Side-chain swaps in a nanobody against a DUF413 protein

The target is a DUF413 domain-containing protein from Zooshikella.

Target sequence: MSTATLSQSFNTVKRFFDDVHFPYGFQRSGFFSIRESNTLTSIGDALKALSEGSREPQSDEETNFVRVVRGEAAPSTFVEKTWMKYLNKINMEDAYTAVYFDED

Starting nanobody, with each chain numbered sequentially as shown: QVQLVESGGGLVQAGGSLRLSCAASGFTIDVWRMEWYRQAPGKEREGVAAISTSGHGTRYADSVKGRFTISRDNAKNTVYLQMNSLKPEDTAVYYCNVGLYLGNTPLASYWGQGTQVTVSA

The two are predicted to dock like this:
């Protein structure tokens, strides 16, 4: 039974950065609003872990977030839209994921 | 929910051309990376072509460079593979794959059923 402790969703102490795609930070990139940038920085580590499956969802918000990342639901919350925007931006310029081409 | 339908395969003589299509439903392809793979009988599946969400980044297997062109039409929710100068060694079942990635990590991935391409000598 899921508790309704929604104030604890996406809890993490580690701040999130992506110096590969955004060497000057999210806010200075021009792609993200202040609110979006703060969201990515404060909870992006939790969003990354949930996306990759290394963290299990423990609230309704986290469960719905994982469904969105799996393509099972459309993004609806600010957190979900922000993360999908981030994923879109890092994938827009990169066709060179080598995983499937290297499976000869 | 998410469905991919390939079409455009068939029998063609060496030197000929085919255009494969992969129509997606249940999601919008403009946020998902799209790829073509192929598998010949008795061989492992191999990557053929990939296209970024913007359509500006493309990648091809060395064996098809200069002959095959991947493109996408996000308004039609469809990706294409134009295959020219076909050779018998291009004979395979061709599959489209869509994926959402974080760097090199696939977060979600879906496959079509495949379409047969046969190139006769």
């Amino acid at each position: 039974m899921s508790t309704a402790t929604l104030s604890q969703s996406f809890n993490t102490v580690k701040r999130f950065f992506d110096d590969v795609h955004f060497p000057y930070g999210f806010q200075r990139s021009g792609f993200f609003s202040i609110r979006e940038s703060n969201t990515l920085t404060s909870i992006g580590d939790a969003l990354k872990a949930l996306s990759e499956g290394s963290r299990e969802p423990q609230s309704d918000e986290e469960t719905n977030f994982v469904r969105v990342v799996r393509g099972e639901a459309a993004p609806s919350t600010f957190v979900e839209k922000t993360w999908m925007k981030y994923l879109n931006k890092i994938n827009m310029e990169d066709a060179y994921t080598a995983v499937y081409f290297d499976e000869d | 929910q998410v469905q991919l339908v390939e079409s455009g395969g068939g029998l063609v003589q060496a030197g000929g051309s085919l255009r494969l299509s992969c129509a997606a439903s249940g999601f919008t392809i403009d946020v998902w990376r799209m790829e073509w793979y192929r598998q010949a009988p008795g061989k492992e599946r191999e990557g053929v072509a990939a296209i970024s969400t913007s359509g500006h980044g493309t990648r091809y297997a060395d064996s098809v460079k200069g002959r095959f062109t991947i493109s996408r039409d996000n308004a039609k929710n469809t990706v294409y593979l134009q295959m020219n100068s076909l050779k018998p060694e291009d004979t395979a079942v061709y599959y489209c794959n869509v994926g959402l990635y974080l760097g090199n990590t696939p977060l979600a991935s879906y496959w079509g059923q495949g379409t047969q391409v046969t190139v006769s000598a």

The structures and binding effects described here, however plausible, are computed predictions and have not been measured.

The first candidate swaps T to R at position 105, in the binder's CDR3 loop, where the threonine only grazes target E52. The swap leaves the binder's predicted hold on the target looser than that of the starting design, our incumbent. No reliable bound arrangement emerges. Arginine beside glutamate might suggest a salt bridge, but proximity alone is apparently not enough.

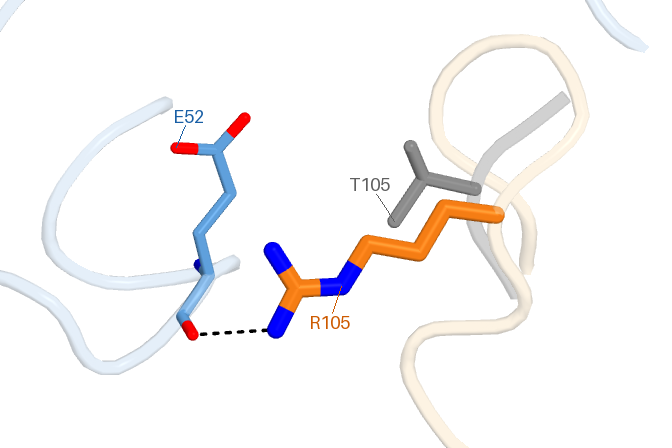
T to R at position 105 beside target E52, with the old side chain gray, the new one orange and the target blue. Only one of the repeated predictions is pictured each time, with dashes for its possible hydrogen bonds; the description keeps to bonds found in a majority of the models.

The next candidate combines S to F at position 54, in CDR2, with L to T at position 100, in CDR3. The serine touches target M92 and hydrogen-bonds to its backbone, while the leucine rests against target V69, M84 and L87. This variant's predicted affinity sinks below the incumbent's, and its placement is uncertain. Threonine may be too short and polar for that greasy patch, though either swap could be responsible.

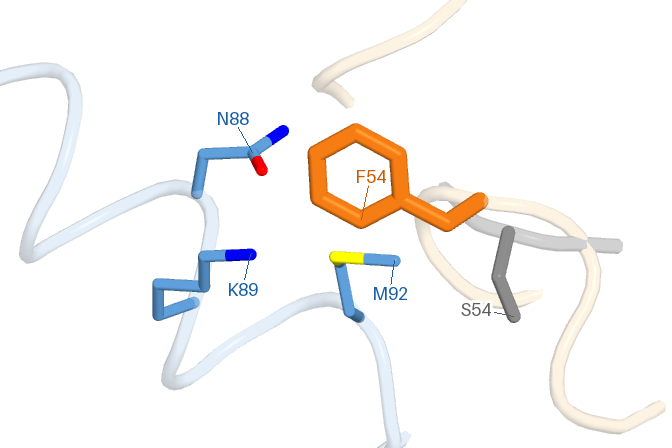
S to F at position 54, overlaid on the incumbent's pose, near target N88, K89 and M92.

Another pair follows: V to M at position 48, in the framework, and A to V at position 108, in CDR3. The old valine brushes target F101, and the alanine lies against target R70. It seems from the prediction that this variant binds far more strongly than the incumbent, so both swaps are carried forward.

The binder shifts, with its M48 now skimming target Y96 and its V108 still against target R70. Binder V31 gains contact with target P75 and a backbone hydrogen bond to target N88, and binder W32 reaches target M84. Meanwhile, binder A50 and R59 leave target F101, and binder S54 stops packing against target M92. The benefit may come from this reseating, which engages CDR1 more fully.

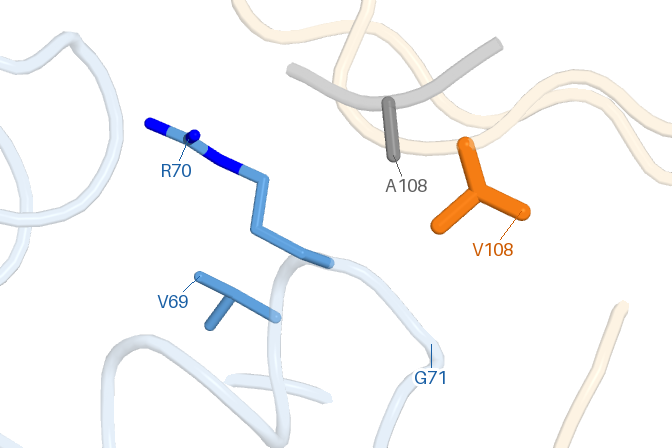
A to V at position 108 with target V69, R70 and G71.

Within CDR3, a candidate swaps Y to F at position 101 and L to F at position 107. The tyrosine hydrogen-bonds through its backbone to target N91, and the leucine sits against target S51. Together the swaps leave the modelled hold far looser than the incumbent's. The complex cannot be placed with confidence, so the cost of the lost hydroxyl cannot be separated from that of the added ring.

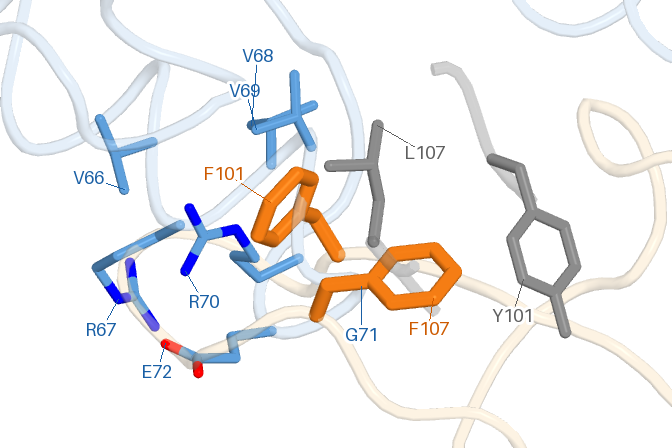
Y to F at position 101 and L to F at position 107, overlaid on the incumbent's pose, with target V66 through E72.

Next is L to I at position 107 alone, replacing the leucine beside target S51 with its isomer. The variant's computed affinity falls far below the incumbent's. Isoleucine meets target V69 and L87 and makes a backbone hydrogen bond to target R70, but the binder moves. Its R33 loses both packing and a backbone hydrogen bond with target N88, and its A50 leaves target M92. Branching closer to the backbone plausibly buys local contacts at the expense of distant ones.

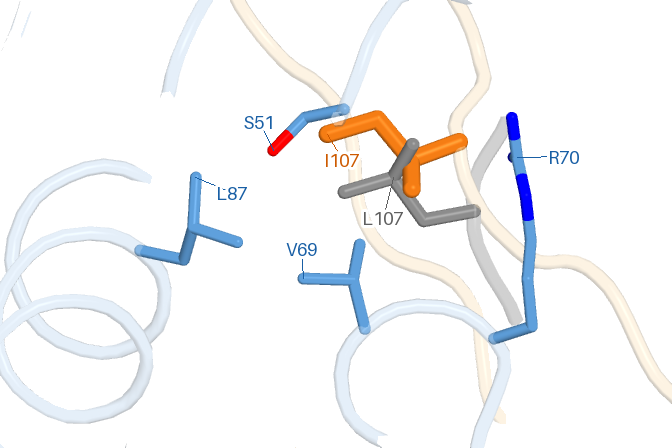
L to I at position 107 among target S51, V69, R70 and L87.

Swapping M to V at position 48 restores the original framework residue in place of the methionine that skims target Y96. This variant is predicted to bind far less strongly than the incumbent. The valine again brushes target F101, binder R59 returns to that same residue, and binder R33 stops packing against target N88. Since binder V108 is still present, this isolates methionine as important, perhaps through its influence on how the nanobody sits.

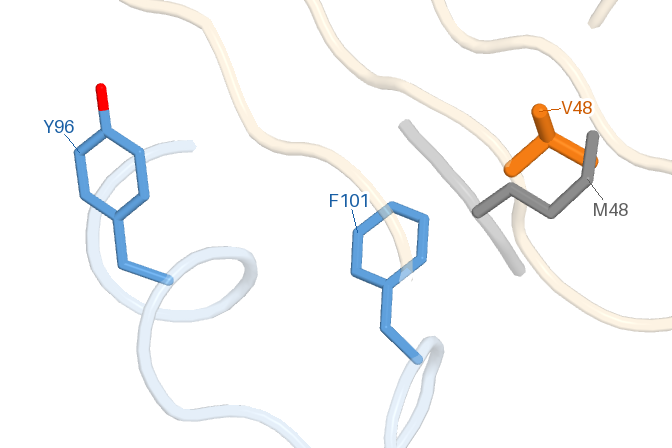
M to V at position 48 with target Y96 and F101.

The following candidate swaps L to Y at position 107, the CDR3 contact with target S51. That leaves the expected hold far looser than the incumbent's, with no dependable picture of the complex. A rigid ring with a polar tip may fit poorly where leucine lies.

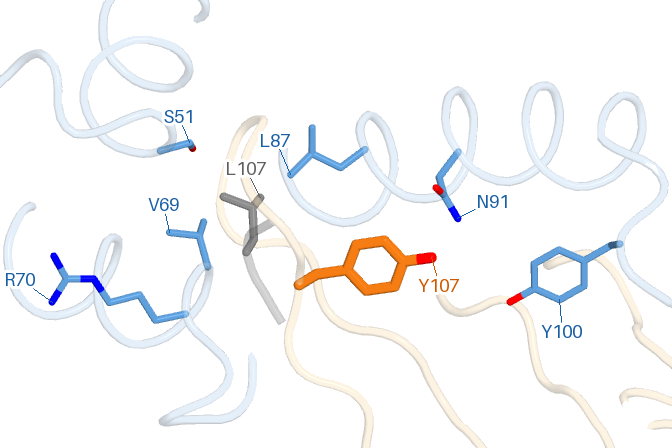
L to Y at position 107 near target S51, V69, R70 and L87.

Earlier in the loop, L to N at position 100 replaces a side chain nestled against target M84, L87, N88 and N91. Predicted affinity drops far below the incumbent's, and the binder finds no convincing position. Asparagine resembles leucine in outline, but burying its amide against methionine and leucine would likely sacrifice favorable interactions with water.

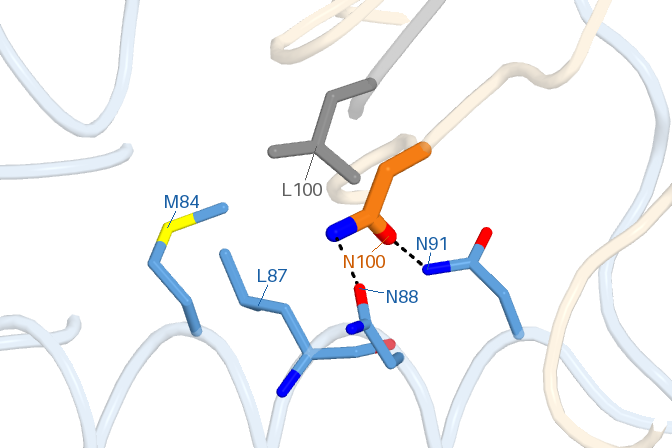
L to N at position 100 with target M84, L87, N88 and N91.

Another CDR3 candidate swaps L to H at position 102, where the leucine touches target K48, E52 and L87. It seems that this variant binds far less strongly than the incumbent in the prediction, and its contacts are unresolved. Lysine and glutamate have hydrocarbon stems beneath their charged tips, and these, with target L87, may suit leucine better than a polar ring.

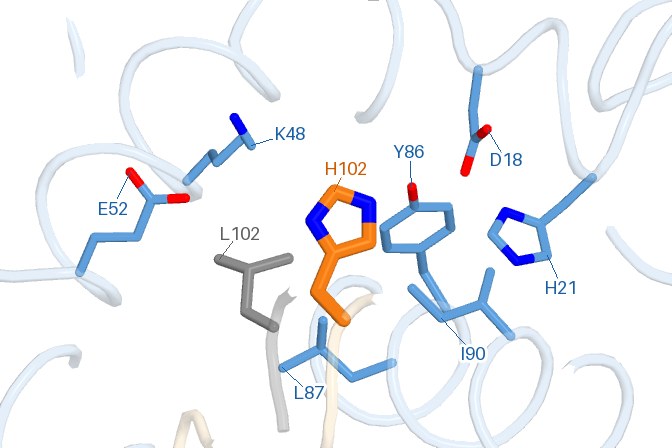
L to H at position 102, with nearby target residues including K48, E52 and L87.

Then comes L to Y at position 100, changing the leucine that meets target M84, L87, N88 and N91. The swap leaves the computed hold looser than the incumbent's. Tyrosine keeps all of those partners except M84 and adds a hydrogen bond to target N88.

The binder also shifts, bringing its F27, V31 and W32 against target G71, M84 and V69, respectively. However, binder R33 loses its grip on target N88, and binder A50 leaves target M92. Accommodating the ring appears to cost more than the new contacts return.

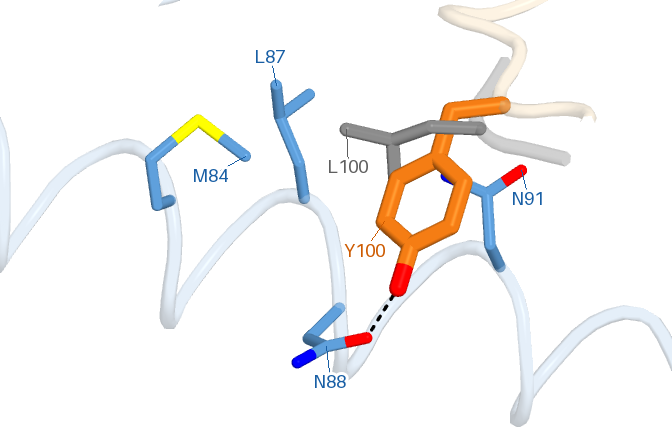
L to Y at position 100 with target M84, L87, N88 and N91.

The next candidate joins G to A at position 47, in the framework, with L to K at position 107. The glycine lies just within reach of target Y96, and the leucine contacts target S51. Modelled affinity sinks far below the incumbent's, and no trustworthy pose results. Partly burying a charge could be costly, as could adding a methyl group where glycine leaves room.

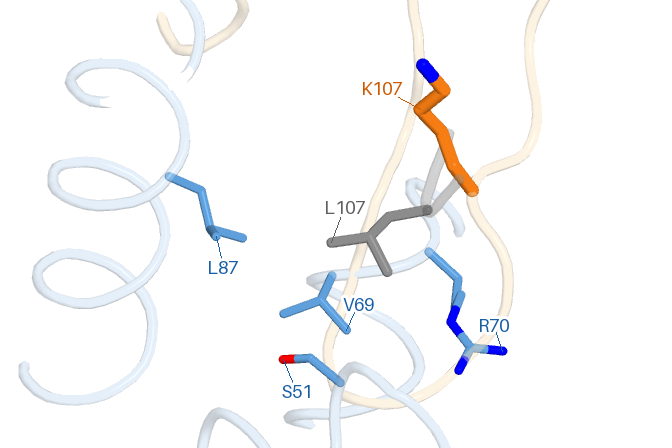
L to K at position 107, overlaid on the incumbent's pose, with target S51, V69, R70 and L87.

Swapping Y to R at position 101 changes the CDR3 residue whose backbone bonds to target N91. This variant is expected to bind far less strongly than the incumbent. The backbone bond survives, while binder R33 loses its packing against target N88. So small a change in contacts hardly explains the drop, though a flexible, positively charged side chain may be unwelcome here.

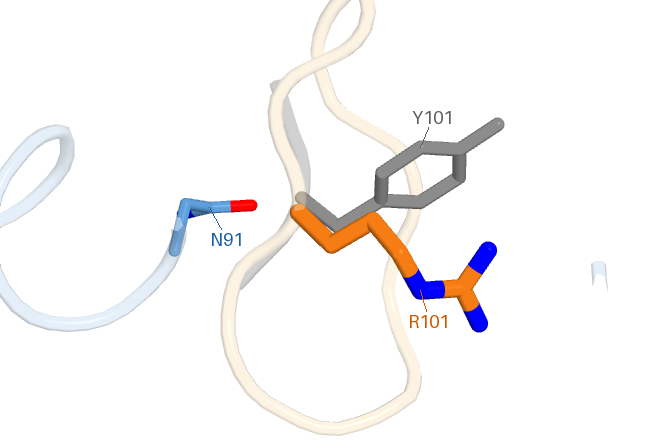
Y to R at position 101 beside target N91.

A further candidate makes two swaps, G to F at position 47 and L to W at position 107. The framework glycine grazes target Y96, and the loop leucine rests on target S51. The pair leaves the predicted hold far looser than the incumbent's. No clear binding arrangement appears, and crowding by either aromatic side chain is a reasonable guess.

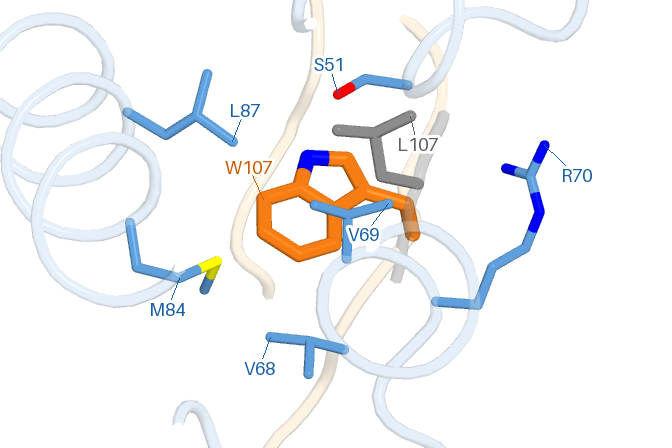
L to W at position 107 near target S51, V69, R70, M84 and L87.

In CDR2, I to E at position 51 replaces a residue that has only glancing contact with target M92. The variant's computed affinity falls far below the incumbent's, without a settled pose. That faint contact explains little. In nanobodies this isoleucine usually points into the domain and supports CDR2, so a charge here may disturb the binder itself.

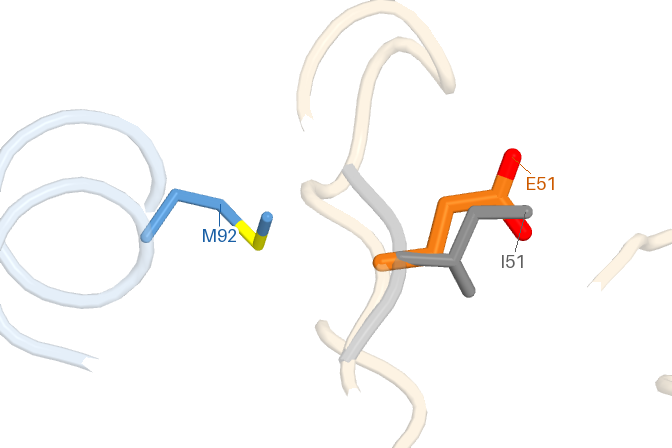
I to E at position 51, overlaid on the incumbent's pose, beside target M92.

Next, A to F at position 50, in CDR2, accompanies L to W at position 107. The alanine sits against target M92 and the leucine against target S51. It seems from the modelling that this variant binds far less strongly than the incumbent, and where it sits is unclear. Both swaps add considerable bulk at existing contacts, but neither is tested alone, so the blame cannot be assigned.

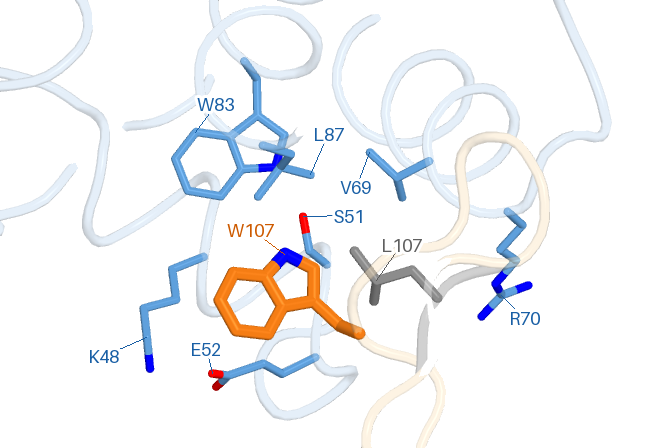
L to W at position 107 near target K48, S51, E52, W83 and L87.

Another candidate swaps Y to I at position 101, where the tyrosine's backbone bonds to target N91. This leaves the predicted hold tighter, and the variant becomes the incumbent. The backbone bond persists, and binder L100 loses contact with target M84, so the contacts do not account for the gain. Compact, uncharged isoleucine may support the loop's bound shape better than tyrosine or arginine does.

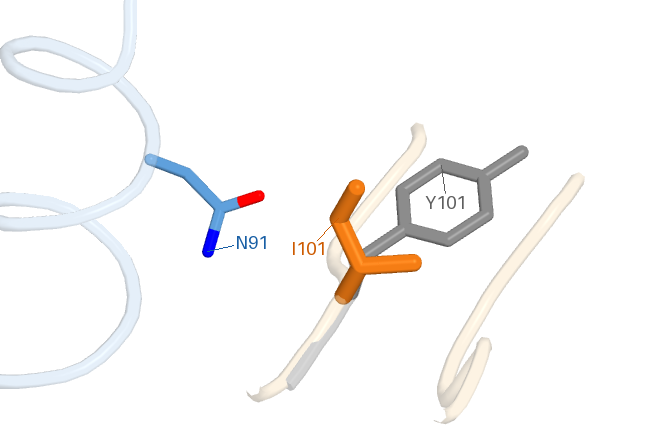
Y to I at position 101 beside target N91.

On that background, L to V at position 107 shortens a side chain that now touches target S51 and L87. Expected affinity sinks far below the incumbent's, and no reliable complex emerges. Valine keeps the hydrophobic character, but it has less reach and shares isoleucine's early branch, which suggests that this site depends on shape.

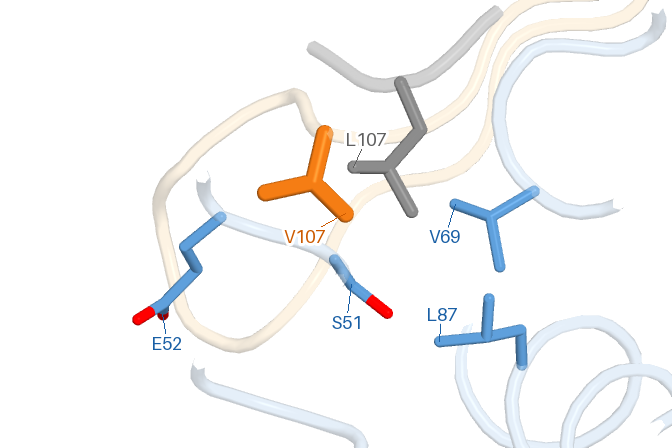
L to V at position 107 among target S51, E52, V69 and L87.

Back in CDR2, a candidate swaps S to D at position 54, where the serine by now has no consistent contact with the target. This variant is predicted to bind more strongly than the incumbent and replaces it. Aspartate makes no lasting contact either, leaving the improvement unexplained by direct interactions. Longer-range electrostatics or a steadier CDR2 turn are possibilities.

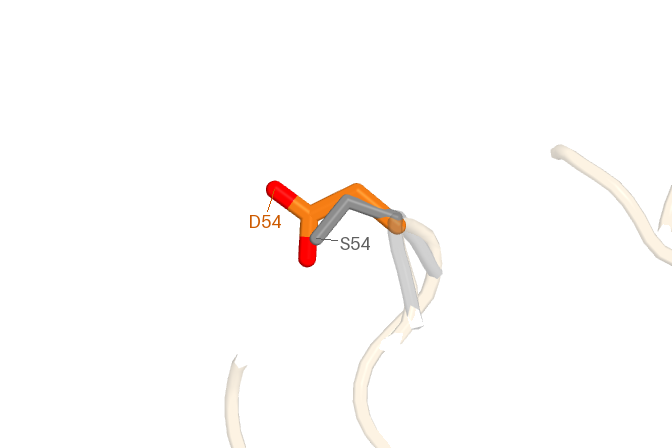
S to D at position 54, with no target residue close enough to be drawn.

The best design overall carries V to M at position 48, S to D at position 54, Y to I at position 101 and A to V at position 108. It is predicted to bind far more strongly than the starting nanobody, and its interface is modelled with confidence.

Final sequence: QVQLVESGGGLVQAGGSLRLSCAASGFTIDVWRMEWYRQAPGKEREGMAAISTDGHGTRYADSVKGRFTISRDNAKNTVYLQMNSLKPEDTAVYYCNVGLILGNTPLVSYWGQGTQVTVSA

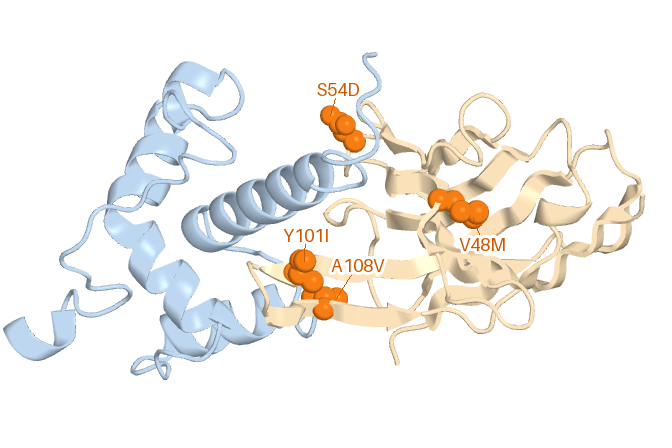
The final complex, with the target pale blue, the binder pale orange and the side chains that differ from the start as orange spheres.

For this target, the predictions favor a CDR3 that lays leucines against the helices. Binder L100 meets target L87, N88 and N91, binder L102 meets target K48, E52 and L87, and binder L107 meets target S51 and L87. Every candidate replacing one of these leucines fares worse. Binder position 101 bonds to target N91 through its backbone and does best with isoleucine among the residues tried.

Around that core, binder V31 and W32 cover target P75, G71 and M84, while binder R33 engages target N88, a contact eroded in several poorer candidates. Small binder residues A50 and S52 fit against target M92, and binder R59 spans target M92, A95 and Y96. The predictions also favor methionine at binder position 48, whose backbone bonds to target Y96 in the final model, and aspartate at position 54. Binder V108 rests on target R70, though its own contribution is never isolated.

The predictions argue against positive charge at binder positions 101 and 105, negative charge at 51, and polar or aromatic substitutes for the three leucines. At position 107, they disfavor even relatives as close as isoleucine and valine.